# Minibinder design against CyaY

The target was the iron donor protein CyaY from Myxococcota.

Target sequence: MTLALDELTEVNIALPRPGWAAVAHRLDGTKSCYEARMDEADFDRVARDELRHLEDAFAEVDPDDVEVSSSDGVLRLDLRDGTKIVINSHRAARQIWMAAVSTAWHFDPAPVTGGSWKAPKNGDELRPTLARLIEQRIGLALAL

Starting binder: NRRRFSSEEEFEILRELMKLHDPIVEFLEERFGSSDDPEVREAAERLQGAMFIVIVRVMQRMSQ

The predicted pose of the binder on its target:
């Protein structure tokens, strides 16, 4: 497979909002989750808790349907149709990133968004989006 | 045609790629994330995201 620059422009990259707290005074009066940056320790804790929650949920699933691999803030799900879903935390961006096939999401932390890991680009929430992807690919309905 | 990797080998390669990607994300956020130029901030963000997508596409292709 050859990755040409034109193929990279087809990647729908949802650009993360900056995670640095000092930017708010330069961005003008309309404020969003980027104004309330979590410190690193809080981000690490809530991201670790979310990845652990997901890992625990998939540990109850038949590994022939979905096999989970998890280490060092990286989670990979291997679906029975051969699809791989990768979920990784990025401290510097203050986000969890998820990718499947050719689509990626960048989710802001639940405490910052008011209750769910949520993509600023389109409002997609991590757990429902992941459940939807799995149901679409292999017909398995999960409560995450 | 190509030698297949085991599932565990593929995950280790993914982890290694993420270990390479993480410091690049950190560098771009630290160096360019507070830039006053929005085009610089956007370019840095696009680079981070593009690398992530490429890594995952490589992983998907290795398992085929």
């Amino acid at each position: 497979m050859t990755l040409a620059l034109d193929e990279l422009t087809e990647v729908n990259i949802a650009l993360p909002r900056p995670g640095w707290a000092a930017v708010a005074h330069r961005l003008d009066g309309t404020k969003s989750c980027y104004e309330a940056r979590m410190d690193e320790a809080d981000f690490d804790r809530v991201a670790r808790d979310e990845l652990r929650h997901l890992e625990d949920a998939f540990a109850e699933v038949d590994p022939d349907d979905v096999e989970v691999s998890s280490s060092d803030g990286v989670l990979r799900l291997d679906l029975r149709d051969g699809t791989k879903i990768v979920i990784n935390s990025h401290r510097a961006a203050r986000q969890i990133w998820m990718a499947a096939v050719s689509t990626a999401w960048h989710f802001d932390p639940a405490p910052v968004t008011g209750g769910s890991w949520k993509a600023p680009k389109n409002g997609d929430e991590l757990r429902p989006t992941l459940a939807r992807l799995i149901e679409q690919r292999i017909g398995l309905a999960l409560a995450l | 045609n190509r030698r297949r990797f085991s599932s565990e080998e593929e995950f280790e390669i993914l982890r290694e790629l993420m270990k390479l990607h993480d410091p690049i994300v950190e560098f771009l956020e630290e160096r360019f994330g507070s830039s006053d130029d929005p085009e610089v901030r956007e370019a840095a963000e696009r680079l981070q995201g593009a690398m992530f997508i490429v890594i995952v596409r490589v992983m998907q292709r290795m398992s085929q």

Every structure and binding outcome described here was predicted by computation, not measured.

## Around target W97, H106 and K84

The first mutant combined D36P, in a binder loop with no lasting target contact, and Q48M, where helix 2 lay against target W97. It ranked about the same, so the starting design remained the incumbent. M48 still met W97, now joined by binder V25, while P36 stayed clear of the target.

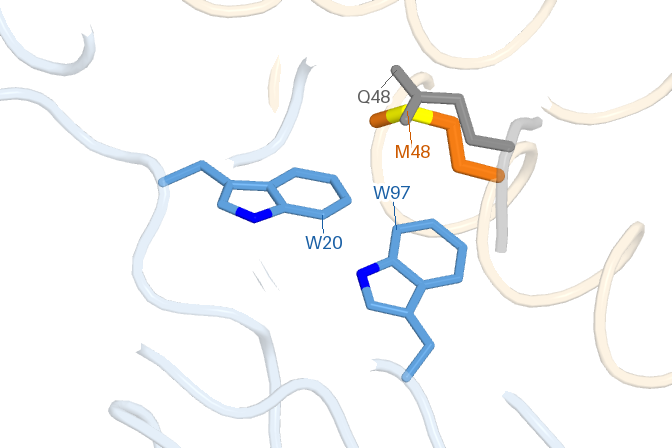
Q48M near target W20 and W97, with the old side chain gray, the new one orange and target residues blue. These views use one predicted model apiece and draw its polar contacts as dashes; the description keeps to bonds found in a majority of the models.

H21Y, E45L and I53S came next. Binder H21 had rested on target H90 and W97, E45 had grazed L15 and R17, and I53 had touched V11 and A104. The mutant ranked far worse and could not be placed reliably. Serine may have removed useful nonpolar bulk, but any of the mutations could have been responsible.

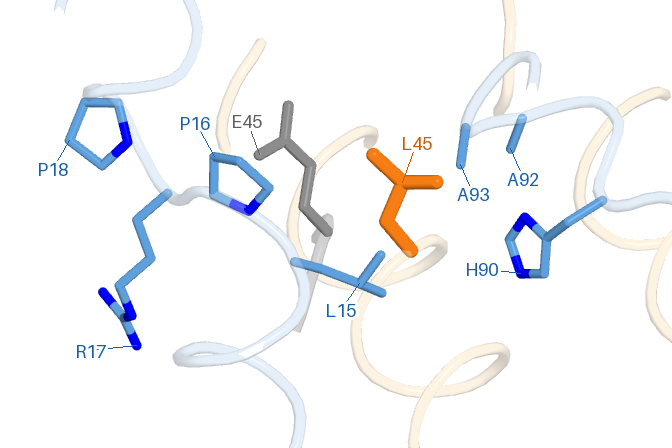
E45L with target L15, R17 and their neighbors.

F11L shrank a helix 1 ring covering target S69–S71, V74 and R76, while M59I replaced a helix 2 residue that brushed R76 and K84. By the model, this mutant was less likely to bind. Its placement was uncertain, leaving no contacts to explain why.

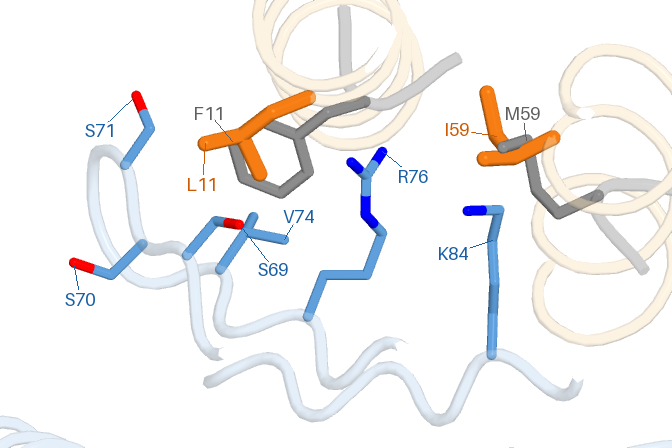
F11L and M59I with target S69–S71, V74, R76 and K84.

G49D, V54L and M59L all lay in helix 2. G49 had been just within reach of target W97 and H106, V54 had no regular partner, and M59 skimmed R76 and K84. The mutant ranked better and became the incumbent. In a shifted pose, D49 lay against target A104 and hydrogen-bonded to H106, L59 leaned on K84, and binder E45 reached H106. L54 remained uninvolved. A new polar anchor and a closer fit against the lysine's hydrocarbon stem plausibly helped, though neither was tested alone.

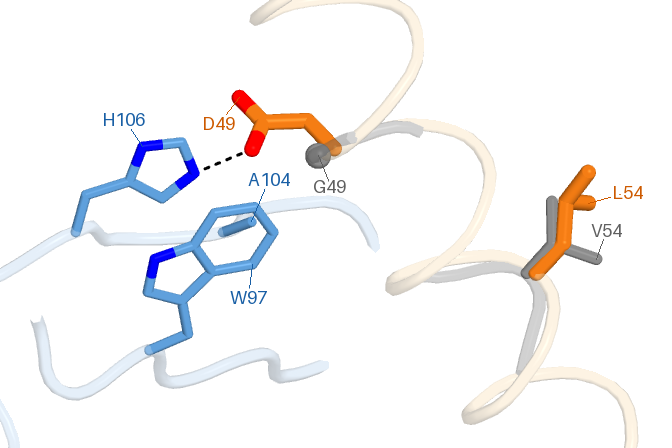
G49D and V54L with target W97, A104 and H106, the old binder overlaid on the new pose.

E10Y replaced the binder's salt-bridge partner for target K84, E45Q neutralized the residue against H106, and L59M restored methionine beside K84. This combination ranked far worse, with no dependable pose. Removing acids that faced lysine and histidine was one possible cause.

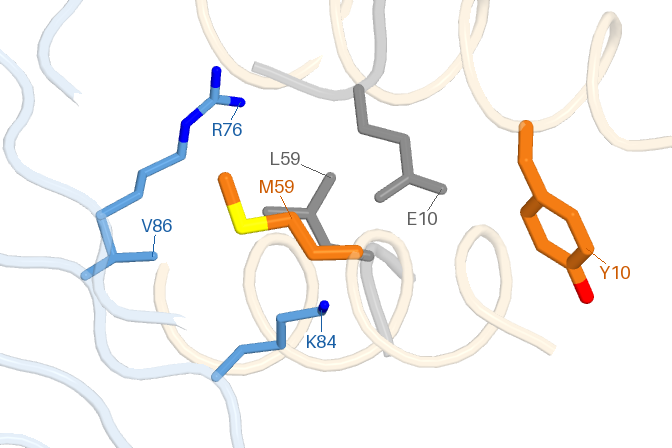
L59M and E10Y with target R76, K84 and V86.

M18Q put an amide where helix 1 touched target V74 and N88, and D49E lengthened the acid at A104 and H106. The model made binding less likely. Q18 kept V74 and hydrogen-bonded to N88, while E49 traded its H106 hydrogen bond for a salt bridge to K121. The pose moved, and binder E45 and L59 lost H106 and K84, respectively. The new polar contacts apparently did not make up for the altered fit.

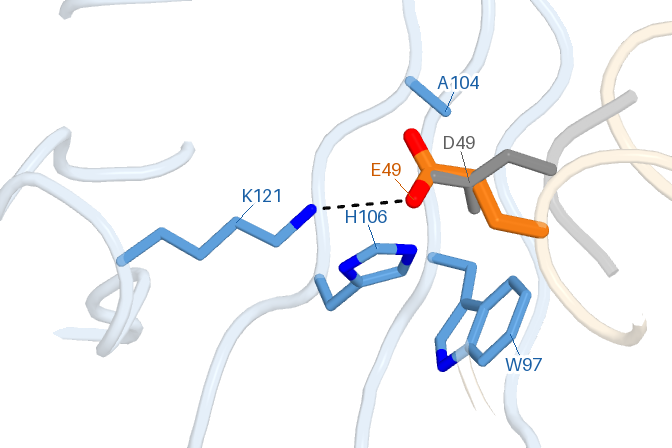
D49E with target W97, A104, H106 and K121.

E45T and D49S changed the binder acids at target H106, and Q60M replaced an amide hydrogen-bonded to the backbone of G82 and K84. The result ranked far worse and lacked a trustworthy pose. Methionine cannot reproduce that amide's bonding, although the lost acids may have mattered as much.

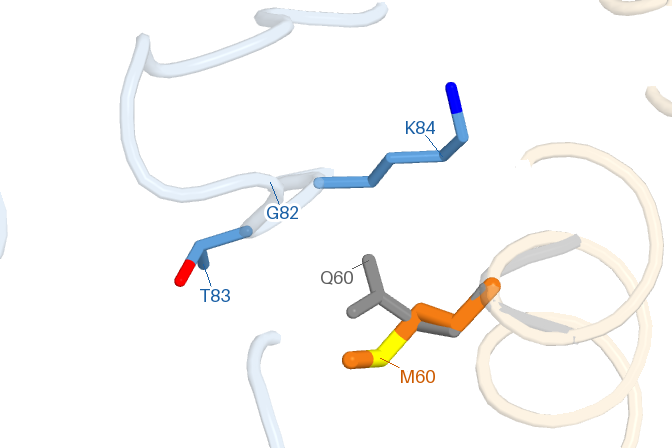
Q60M with target G82, T83 and K84, the mutant overlaid on the earlier pose.

## The R76 strand and the flank near A24

S7R and F11Q altered the start of helix 1, where S7 hydrogen-bonded to target R76 and F11 spread over S69–S71, V74 and R76. This mutant was more likely to bind, by the model, and took over as incumbent. R7 formed salt bridges with target E67 and D78 and a hydrogen bond with S69, despite the like charge of R76 nearby. Q11 hydrogen-bonded to R76. As the pose shifted, binder E10 switched from K84 to R76, and E45 paired with K121. This charged surface seemed to suit a polar network better than an aromatic cover.

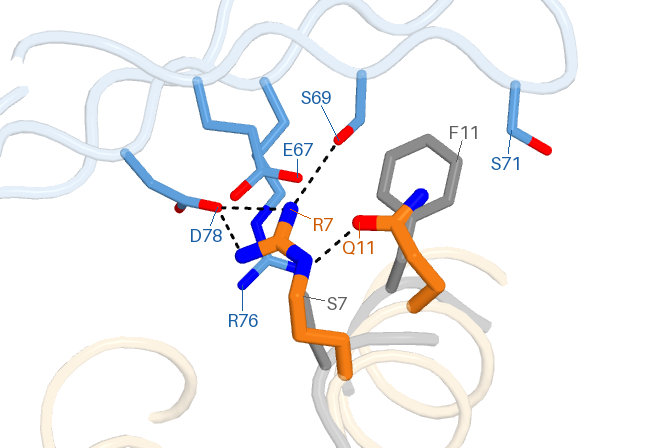
S7R and F11Q with target E67, S69, S71, R76 and D78, the old binder overlaid on the new pose.

Further along helix 1, E29D shortened a residue resting on target A92 and A93, and R31N shortened one touching A24. The pair ranked far worse. D29 lost A92 but gained a salt bridge to target R37, and N31 kept A24. Those modest changes did not explain so large a drop.

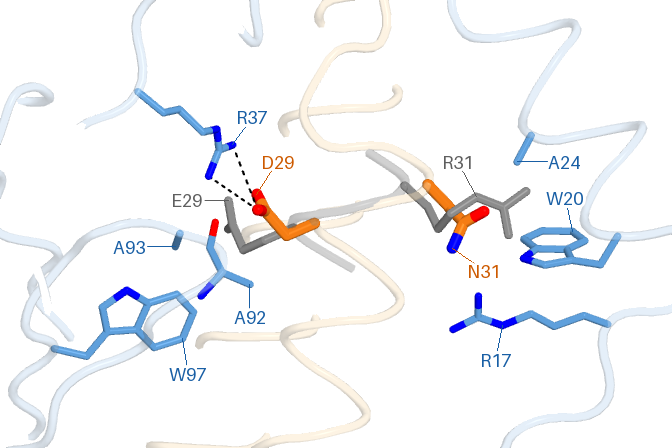
E29D and R31N with nearby target residues, including A24, R37, A92 and A93.

F27Y added a hydroxyl to a binder ring without a steady partner, and I53M replaced the side chain against target S102, T103 and A104. Predicted binding became less likely. Y27 touched and hydrogen-bonded to target W20, but M53 lost A104. Compact, branched isoleucine may have fitted that surface better than flexible methionine.

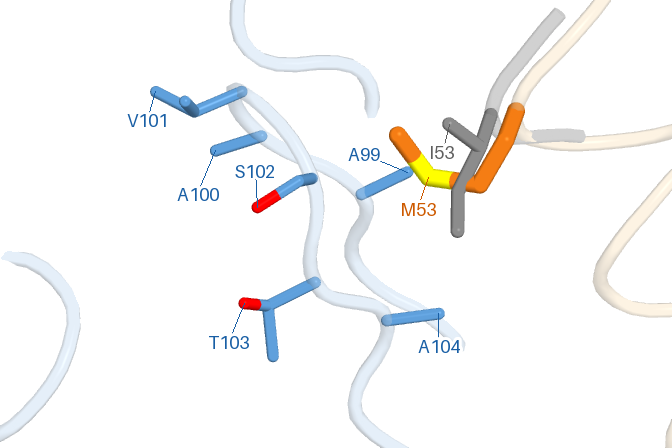
I53M with target A99 through A104.

## The strand faces at R76, W97 and A104

Q11D put an acid in place of the binder amide bonded to target R76, and I53Y put a ring at S102–A104. The mutant ranked far worse. D11 made a salt bridge with R76, but Y53 sat on V101 and S102, and the displaced binder lost its D49 contact with A104 and its V56 contact with K84. The bulky ring may have unseated helix 2.

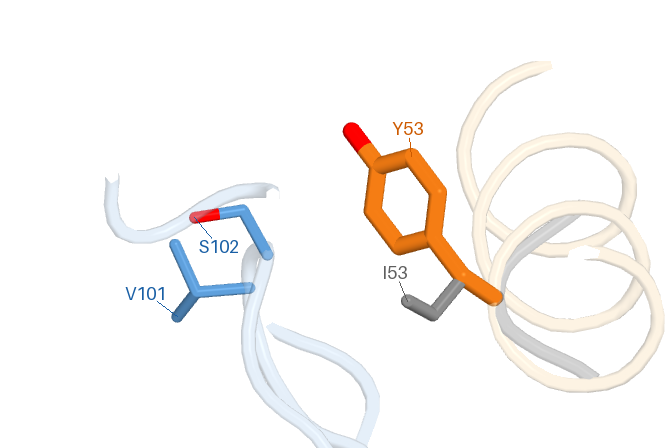
I53Y with target V101 and S102, the old binder overlaid on the new pose.

E10D and Q11E changed binder residues that held target R76 through a salt bridge and a hydrogen bond, respectively. By the model, binding was far less likely. Neither new acid kept a steady contact, and binder R7 lost E67 and S69 as the pose moved. The shorter reach of D10, or extra negative charge near the target's acids, could have disrupted the network.

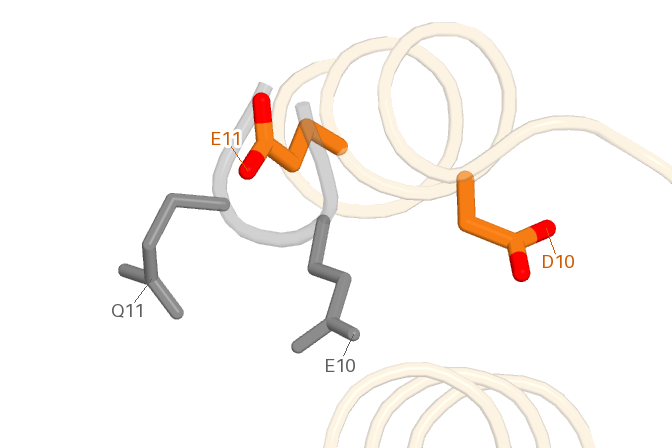
Q11E and E10D, the old binder overlaid on the new pose, with no target residue close enough to draw.

M18A, E39D and F52L each shortened a binder side chain. M18 had touched target V74, E39 had no lasting partner, and F52 had covered V86, W97, M98 and A99. This mutant ranked far worse. A18 and D39 made no steady contact, L52 retained only W97 and A99, and binder R7 came away from E67 and S69. Lost hydrophobic coverage probably loosened the whole arrangement.

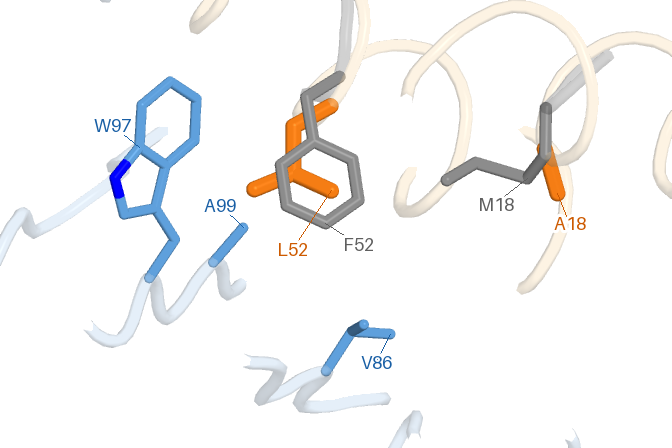
F52L and M18A with target V86, W97 and A99, the old binder overlaid on the new pose.

## The binder's turn and the H90–W97 patch

R31P replaced the binder residue touching target A24, while F32Y and E39S changed positions with no persistent contact. The model rated this mutant far less likely to bind. P31 touched target W20 and A24, Y32 and S39 stayed unengaged, and binder E45 lost its salt bridge to K121. Proline lacks a backbone NH and may have strained the end of helix 1.

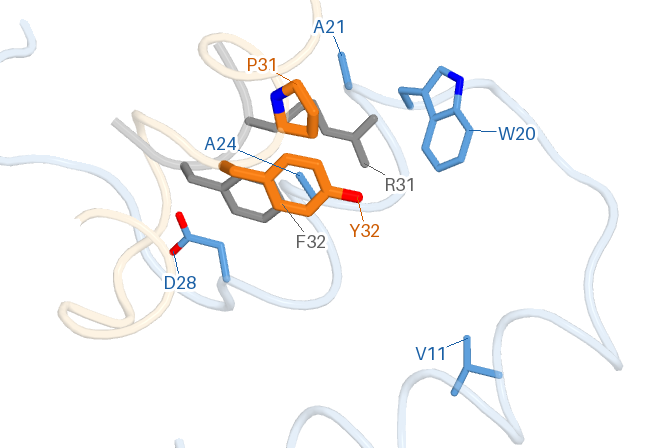
R31P and F32Y with target V11, W20, A21, A24 and D28.

F32H changed that unengaged binder ring, S34A a loop residue touching target Y34, and E45Q the acid at H106 and K121. The combination ranked far worse. H32 and A34 had no steady contacts, and Q45 hydrogen-bonded to H106 but could not form the K121 salt bridge. Every replacement of E45 had accompanied a large drop, suggesting that its charge mattered, though it was never changed alone.

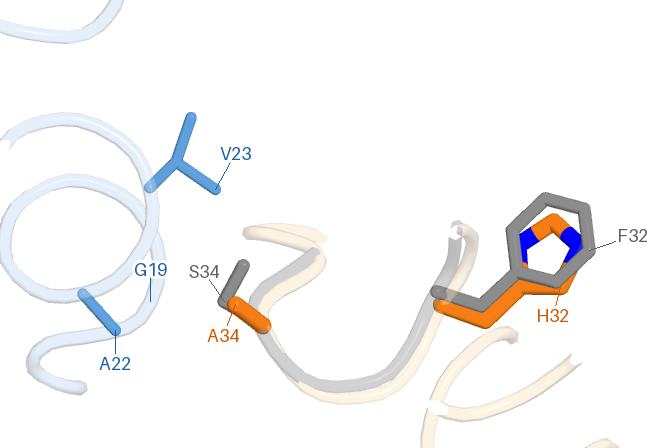
S34A and F32H with target G19, A22 and V23, the old binder overlaid on the new pose.

D22S replaced a binder acid that grazed target N88 and H90, and Q48M again changed the residue against W97. This mutant ranked better and became the incumbent. S22 only brushed H90, and M48 stayed on W97. Methionine suits an indole surface, but Q48M had brought no gain alongside D36P. The benefit could have come from D22S or the changed background, and the contacts did not settle which.

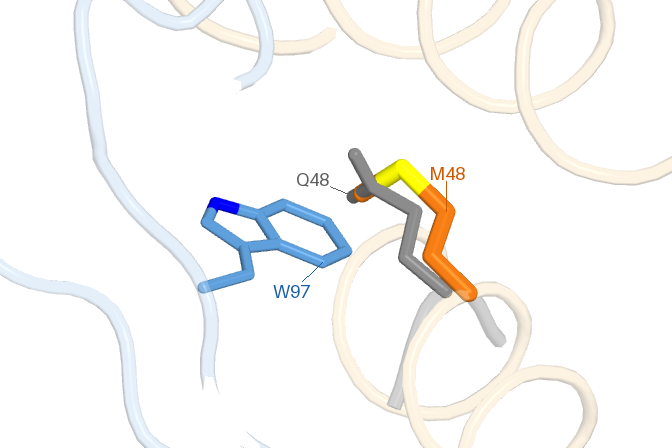
Q48M with target W97.

## What the predictions favored

The best design carried S7R, F11Q, D22S, Q48M, G49D, V54L and M59L. It ranked far better than the start and had a confidently predicted interface.

Final binder: NRRRFSREEEQEILRELMKLHSPIVEFLEERFGSSDDPEVREAAERLMDAMFILIVRVLQRMSQ

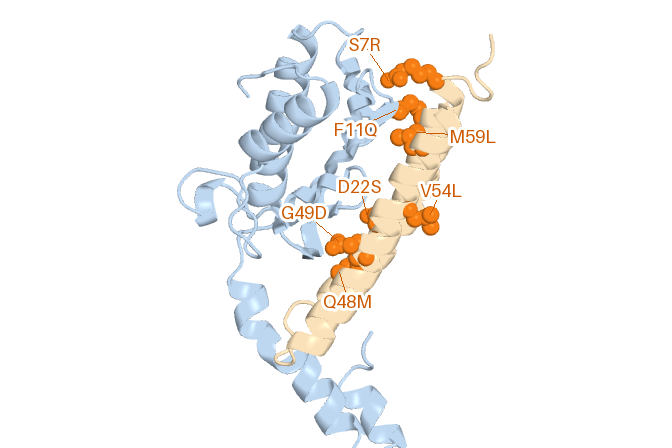
The final complex, with the target pale blue, the binder pale orange and side chains that differ from the start as orange spheres.

The predictions favored a hydrophobic center, with binder F52 over target V86 and W97–A99, M18 on V74, and compact I53 against S102–A104. Binder H21, V25 and M48 surrounded target W97, while V56 and L59 rested on K84.

At the edges, they favored polar side chains of suitable length and charge: binder R7 for target E67 and D78, E10 and neutral Q11 for R76, D49 for H106, and E45 for H106 and K121.

Because mutations came in groups, individual preferences remained inferences. The predictions argued against shrinking binder positions 18 and 52, replacing I53 or E45, making position 11 acidic, and putting proline at position 31. A new salt bridge or hydrogen bond was not enough by itself, as several mutants gained one and still ranked worse.